The target is a thioredoxin-like domain protein from Enterobacterales, and the binder is a helical miniprotein of 79 residues.

Target sequence: MKTGFMSSLLALLVLGAANSSFALTPEKSVKEIADHLEELKPITWVAPAEKYHLVVFIDNQCSYCSDVVKHVQHYTDAGLTMSFLTVAPASIRDSVIEDMARVWCSGLPRESLRMAMEGFLPDNDSTPACQHTIVQQSELAHRVGIEVTPVMVVMQPTPVVFTGNVKPEYILNTLGK

Starting binder: MTQAELWKKAEKYLPEFKEIAKKAKNKKELRKLLEKMPAYKELRPYAKRPSYLRLLFHFLVIEAISYDDYDRLFRGDDQ

Co-folded model of the target and the binder:
């Protein structure tokens, strides 16, 4: 009797600890993003007839990320407002922070992001203040458990997350629009 | 000329980008037609590299065209 009882109690404690791991709950993750979004200065393309707002985590060395940015009009025409933030993967962290800092502090951030995703960085300095902005974006991404790019988070109370260069039609079908 | 100024100068040709996109059968032909534009010759001295200007023109085409033309020309980009 005691071995089965001990196993059941131990499994409950282990499941509780696993459920309280490093990642926030989906609802708390969306709240964490929403609470900081404005101060993180996302680069945004606004949909003319917005149905949903996506926060999209990218880096400039990711080909799937380049595909999303290159075709961002396909998303916005479908009613998806797209707000981009950087996450810097550990293996390329310093390079991504340096490069994306130039983009975020450029005179034309949307145009600069499009070009940077294709390997053409803007001419402005990668200043410590601009790098700090990218560090803050990447720290938020890691706090909510984002380790790969691109990741799209639908900004709504019941969150939905897409990984990869998922097409607008699939996104809308999944969300019921 | 800054990258931003070159971008704004190229935007004056949006009607021509739209017209050329209607003529092009695919992305490869679109690239060839864009490189033949008088605007390409005009703006080339202000671009640091020819490849930068070609990419800038491609993005301006994408902004100028309808969703149907976008899908026709670029749907196979990932392939």
């Amino acid at each position: 009797m005691k071995t089965g009882f001990m196993s059941s109690l131990l499994a409950l404690l282990v499941l509780g600890a696993a459920n309280s791991s490093f990642a926030l709950t989906p609802e708390k993750s969306v709240k964490e993003i929403a609470d900081h979004l404005e101060e993180l200065k996302p680069i945004t393309w606004v949909a003319p007839a917005e149905k949903y707002h996506l926060v999209v985590f990218i880096d400039n060395q990711c080909s799937y990320c380049s595909d999303v940015v290159k075709h961002v009009q396909h998303y916005t025409d479908a009613g998806l407002t797209m707000s981009f933030l950087t996450v810097a993967p550990a293996s390329i962290r310093d390079s991504v922070i340096e490069d994306m800092a130039r983009v975020w502090c450029s005179g034309l951030p949307r145009e600069s992001l499009r070009m940077a995703m294709e390997g053409f960085l803007p001419d402005n300095d990668s200043t410590p203040a601009c790098q700090h902005t990218i560090v803050q974006q990447s720290e938020l991404a890691h706090r909510v458990g984002i380790e790969v790019t691109p990741v799209m988070v639908v900004m709504q109370p019941t969150p939905v997350v897409f990984t990869g260069n998922v097409k607008p039609e699939y996104i809308l079908n999944t969300l019921g629009k | 000329m800054t990258q931003a100024e070159l971008w704004k100068k190229a935007e004056k040709y949006l009607p021509e980008f739209k017209e050329i996109a209607k003529k092009a059968k695919n992305k490869k032909e679109l690239r060839k037609l864009l490189e033949k534009m008088p605007a390409y010759k005009e703006l080339r001295p202000y671009a640091k590299r020819p490849s930068y200007l070609r990419l800038l023109f491609h993005f301006l085409v994408i902004e100028a065209i309808s969703y149907d033309d976008y899908d026709r020309l670029f749907r196979g980009d990932d392939q």

The site on the target includes a polar helical stretch carrying K70, H71, Q73, H74 and D77, with E169 nearby. Another helix presents E111, R114, M115 and E118, flanked by loops bearing G107, L108, F120 and D123. Structures and outcomes alike are computed rather than measured, so every statement about binding is a prediction.

We begin with Y to K at binder position 67, in helix 5, where the tyrosine lies against target H74 and hydrogen-bonds to H74 and E169. This form is predicted to perform worse than the starting design. The model cannot place it reliably, so we can only suspect that a flexible lysine replaces the ring poorly.

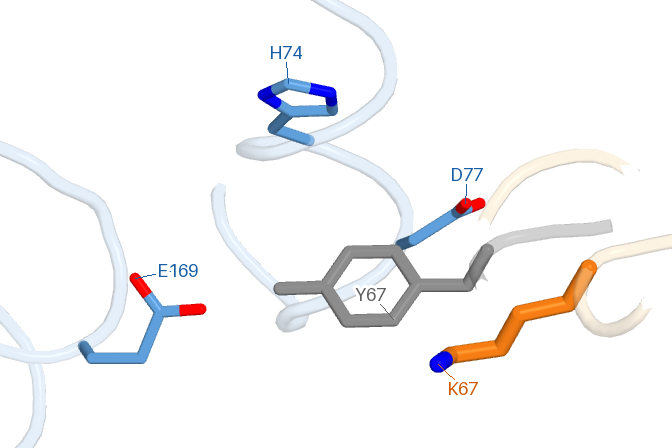
Y to K at position 67 near target H74, D77 and E169, with the old side chain gray, the new one orange and target residues blue. Dashes in these pictures mark polar contacts in a single prediction; the text goes by what most predictions agree on, which may be fewer bonds.

The next variant combines Y to P at position 67 with E to L at position 63, whose glutamate in helix 4 forms a salt bridge with target R114. Versus the starting design, it is expected to bind worse, and again its placement is uncertain. Leucine cannot form the salt bridge and proline tends to disrupt helices, so either could be responsible.

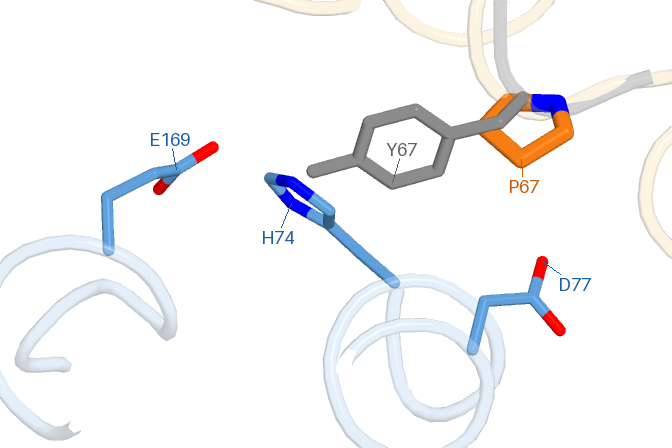
Y to P at position 67, laid onto the earlier pose, near target H74, D77 and E169.

Now take L to F at position 55 with I to L at position 65. The helix 4 leucine rests on target M115, E118 and F120, while the loop isoleucine grazes Q73. Per the model, the pair probably impairs recognition. No dependable pose emerges. The larger ring may crowd the surface, though its effect is not isolated.

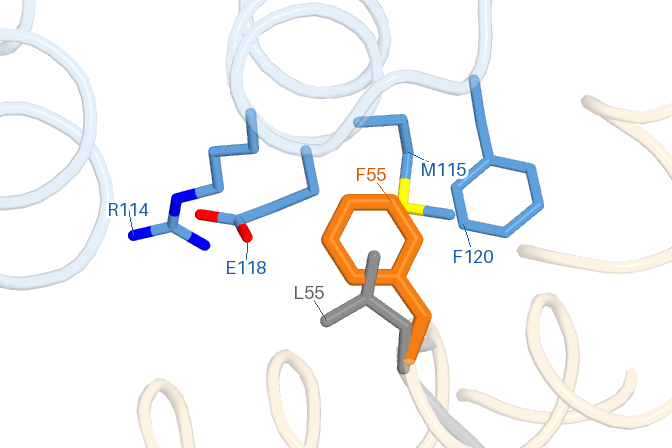
L to F at position 55, laid onto the earlier pose, near target R114, M115, E118 and F120.

Consider A to E at position 4, in helix 1, where alanine touches target L108. This form is predicted to outperform the starting design and becomes the best design so far. Glutamate reaches target G107 as well, so its length may suit this loop. Contacts around target H74 also rearrange, which complicates the explanation.

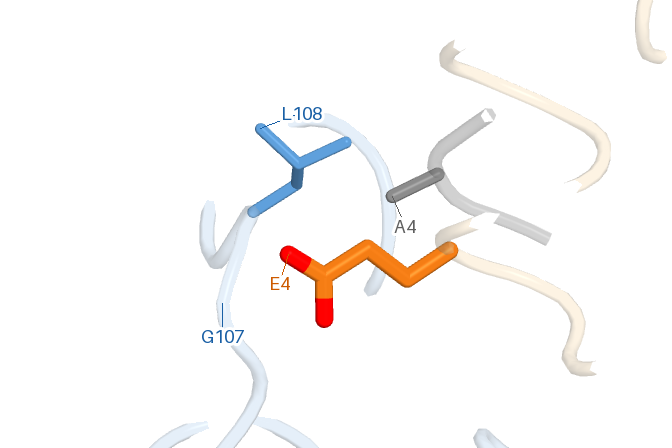
A to E at position 4, beside target G107 and L108.

Next come T to L at position 2, which brushes target D123, and Y to V at position 67, which now lies against target D77. The variant is expected to bind about as well as the best design so far, and is not kept. Leucine settles against D123, and valine against H74 and D77. A ring at 67 therefore seems dispensable, at least in this pairing.

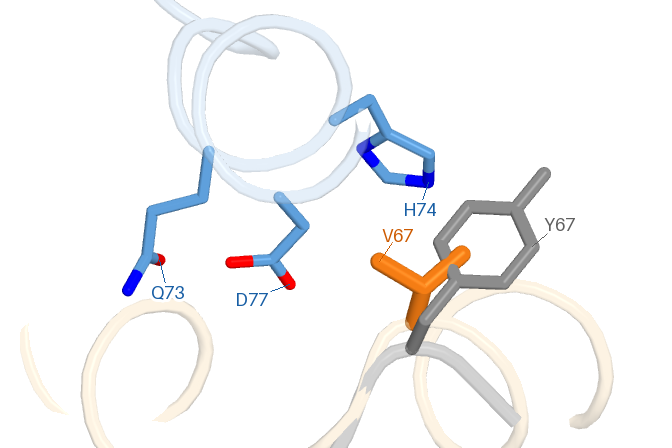
Y to V at position 67, with the old binder laid onto the new pose, near target Q73, H74 and D77.

Another variant pairs R to E at loop position 49, in marginal contact with target F120, and F to Y at position 59, in helix 4 against target R114 and M115. Per the model, this probably enhances recognition, and both changes are kept. Glutamate leans on F120, while tyrosine adds target K70 and E118 and hydrogen-bonds to the latter. Closer contact at either position could account for the gain.

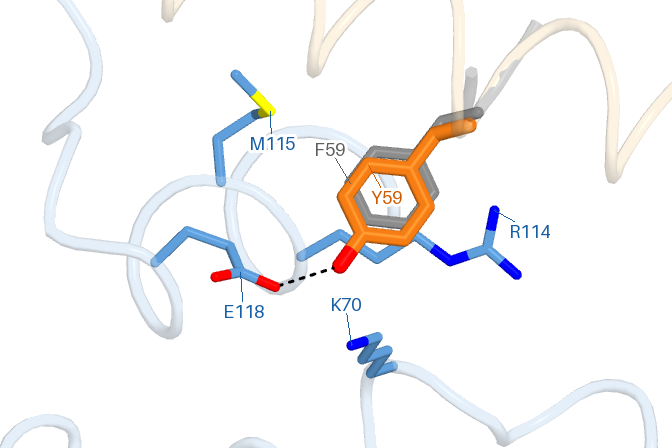
F to Y at position 59, among target K70, R114, M115 and E118.

At position 7 in helix 1, we change W to F. The tryptophan spans target L108, E111 and M115. This form is predicted to perform worse than the best design so far. Phenylalanine retains L108 and E111 but misses M115, suggesting that the larger ring covers this patch better.

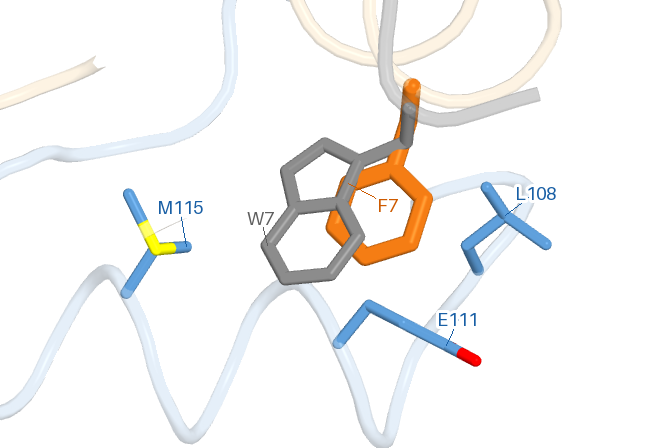
W to F at position 7, near target L108, E111 and M115.

Now consider I to V at position 62, which meets target Q73 from helix 4. Versus the best design so far, it is expected to bind better, and it is carried forward. Valine still touches Q73, and binder Y67 now does too. Removing a methyl group may let the neighboring helix settle closer.

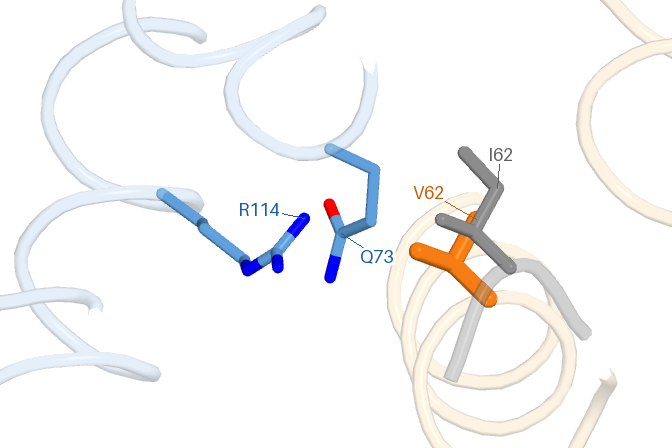
I to V at position 62, near target Q73 and R114.

We return to position 4 with E to T, replacing the glutamate that lies along target G107 and L108. Per the model, this probably impairs recognition severely. Threonine, like alanine, touches only L108, and binder K48 loses a hydrogen bond to the backbone of target L121. Reach again seems to matter, although charge may contribute.

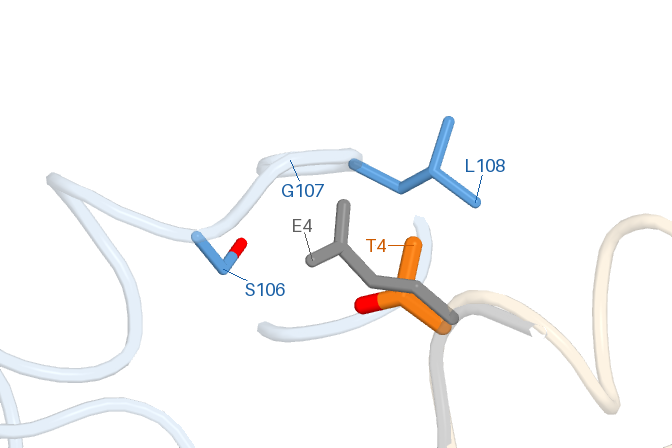
E to T at position 4, beside target S106, G107 and L108.

Next is L to V at position 55, over target M115, E118 and F120. This form is predicted to outperform the best design so far and replaces it. Valine keeps the same partners, while binder Q3 gains target M115 and binder K8 gains target L108. A compact side chain may let helix 1 seat differently, which would also fit the earlier result with phenylalanine.

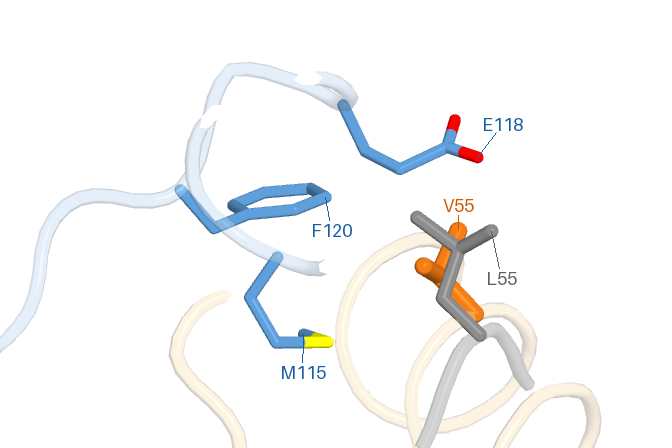
L to V at position 55, against target M115, E118 and F120.

Changing V to I at position 62 restores the original residue opposite target Q73. Versus the best design so far, it is expected to bind far worse. Isoleucine still touches Q73, but the bond from binder K48 to the target L121 backbone disappears. The extra bulk may shift the binder, though the contacts hardly explain so large a drop.

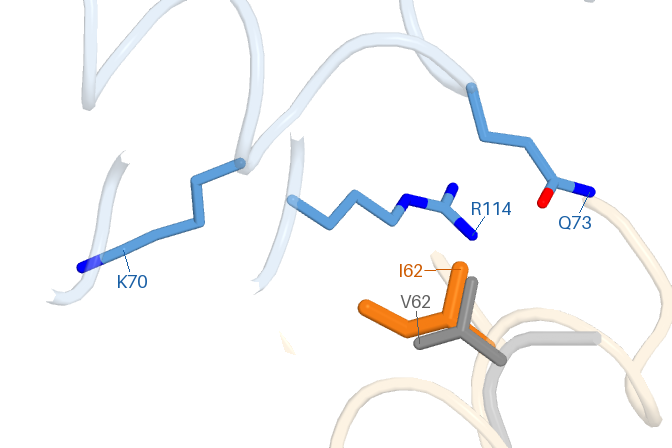
V to I at position 62, near target K70, Q73 and R114.

Now take Q to F at position 3 with Y to D at position 70. The helix 1 glutamine touches target M115 and P122 and makes a backbone hydrogen bond to D123, while the helix 5 tyrosine covers target Q73 and H74. Per the model, the pair probably impairs recognition. Phenylalanine spreads across target L108, E111, S112 and M115. Aspartate hydrogen-bonds to H74 but gives up the ring's packing, a plausible cost, and binder D78 ends up near the like-charged target D67.

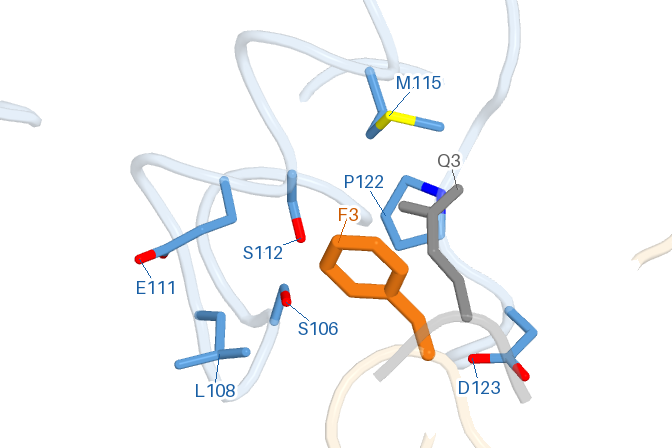
Q to F at position 3, near target L108, E111, S112, M115, P122 and D123.

The following variant combines Y to L at position 59 and Y to K at position 67. The first tyrosine contacts target R114 and hydrogen-bonds to E118, and the second lies along target Q73, H74 and D77, hydrogen-bonding to H74. This form is predicted to perform far worse than the best design so far. Leucine touches target K70, R114 and M115 but loses E118, and lysine trades its position's contacts for a salt bridge with target E169. That bridge apparently cannot offset the lost packing.

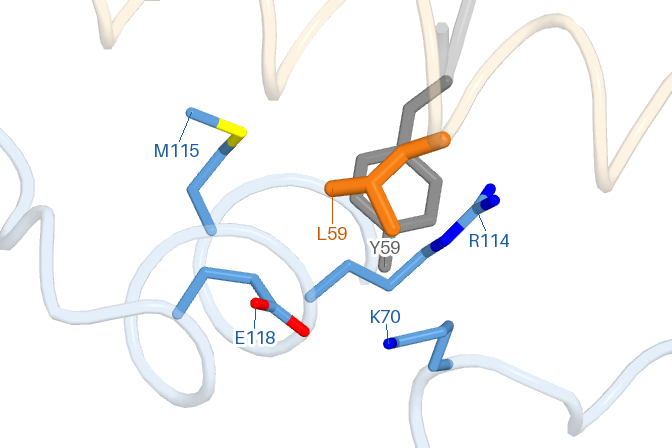
Y to L at position 59, among target K70, R114, M115 and E118.

Q to F at position 3, where glutamine meets target M115, P122 and D123, now comes with I to V at position 65, which has no lasting target contact. The variant is expected to bind better and becomes the best design so far. Phenylalanine again covers target L108, E111, S112 and M115 and keeps the backbone bond to D123, while valine stays clear of the target. The ring is the likelier contributor, making aspartate 70 the earlier suspect, but neither is tested alone.

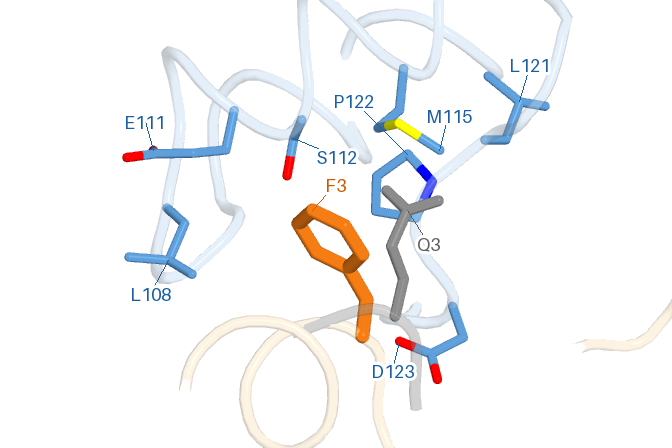
Q to F at position 3, near target L108, E111, S112, M115, L121, P122 and D123.

Consider E to V at position 49, against target F120, with Y to R at position 70, against target Q73 and H74. Per the model, this probably impairs recognition severely. Valine keeps F120. Arginine retains Q73 and forms a salt bridge with target D77, but leaves H74, and binder Y67 loses its hydrogen bond to that histidine. Disturbing the contacts around H74 may be the problem, though valine could share the blame.

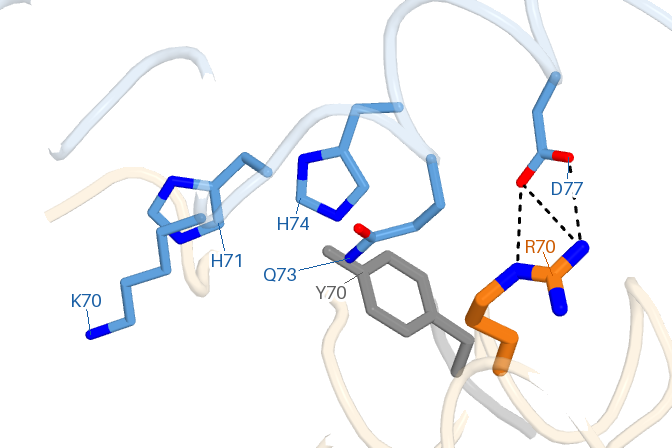
Y to R at position 70, near target K70, H71, Q73, H74 and D77.

Take M to L at position 1, which skims target D123, with Y to F at position 59, which rests on target R114 and E118 and hydrogen-bonds to E118. This form is predicted to perform on a par with the best design so far, and is not kept. Leucine remains peripheral, while phenylalanine lies on R114, M115 and E118 without the hydrogen bond. The ring thus seems to matter more than its hydroxyl.

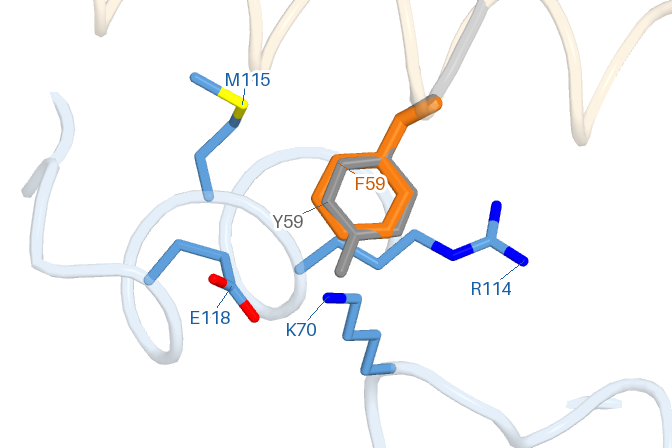
Y to F at position 59, among target K70, R114, M115 and E118.

The best design overall carries F3, E4, E49, V55, Y59, V62 and V65. It is predicted to bind far better than the start, with a confidently modeled interface.

Final binder: MTFEELWKKAEKYLPEFKEIAKKAKNKKELRKLLEKMPAYKELRPYAKEPSYLRVLFHYLVVEAVSYDDYDRLFRGDDQ

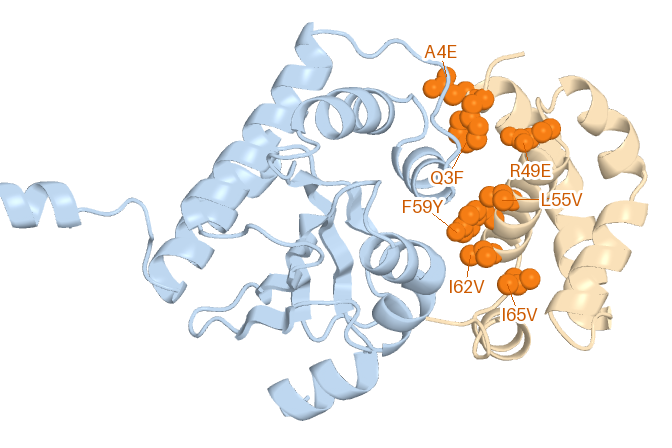
The whole final complex, with the target pale blue, the binder pale orange and side chains that differ from the start as orange spheres.

For this target, the predictions favor broad packing with carefully sized side chains. In binder helix 1, they favor glutamate at 4 beside target G107 and L108, tryptophan at 7 over L108 and E111, and probably phenylalanine at 3 reaching M115. In helix 4, they favor compact valines at 55, against target M115 and F120, and at 62, against Q73, with an aromatic ring at 59 over R114 and E118. Binder E49 and Y52 also rest on target F120, while binder Y67 and Y70 cover target Q73 and H74, although valine appears tolerable at 67.

The predictions argue against short side chains at binder position 4, a smaller ring at 7, extra bulk at 55 or 62, and lysine at 67. Less certainly, since these changes came in pairs, they disfavor leucine at 59, proline at 67 and a charged residue at 70. Even beside the target's acidic residues, no variant that trades a tyrosine for a salt bridge is predicted to improve binding.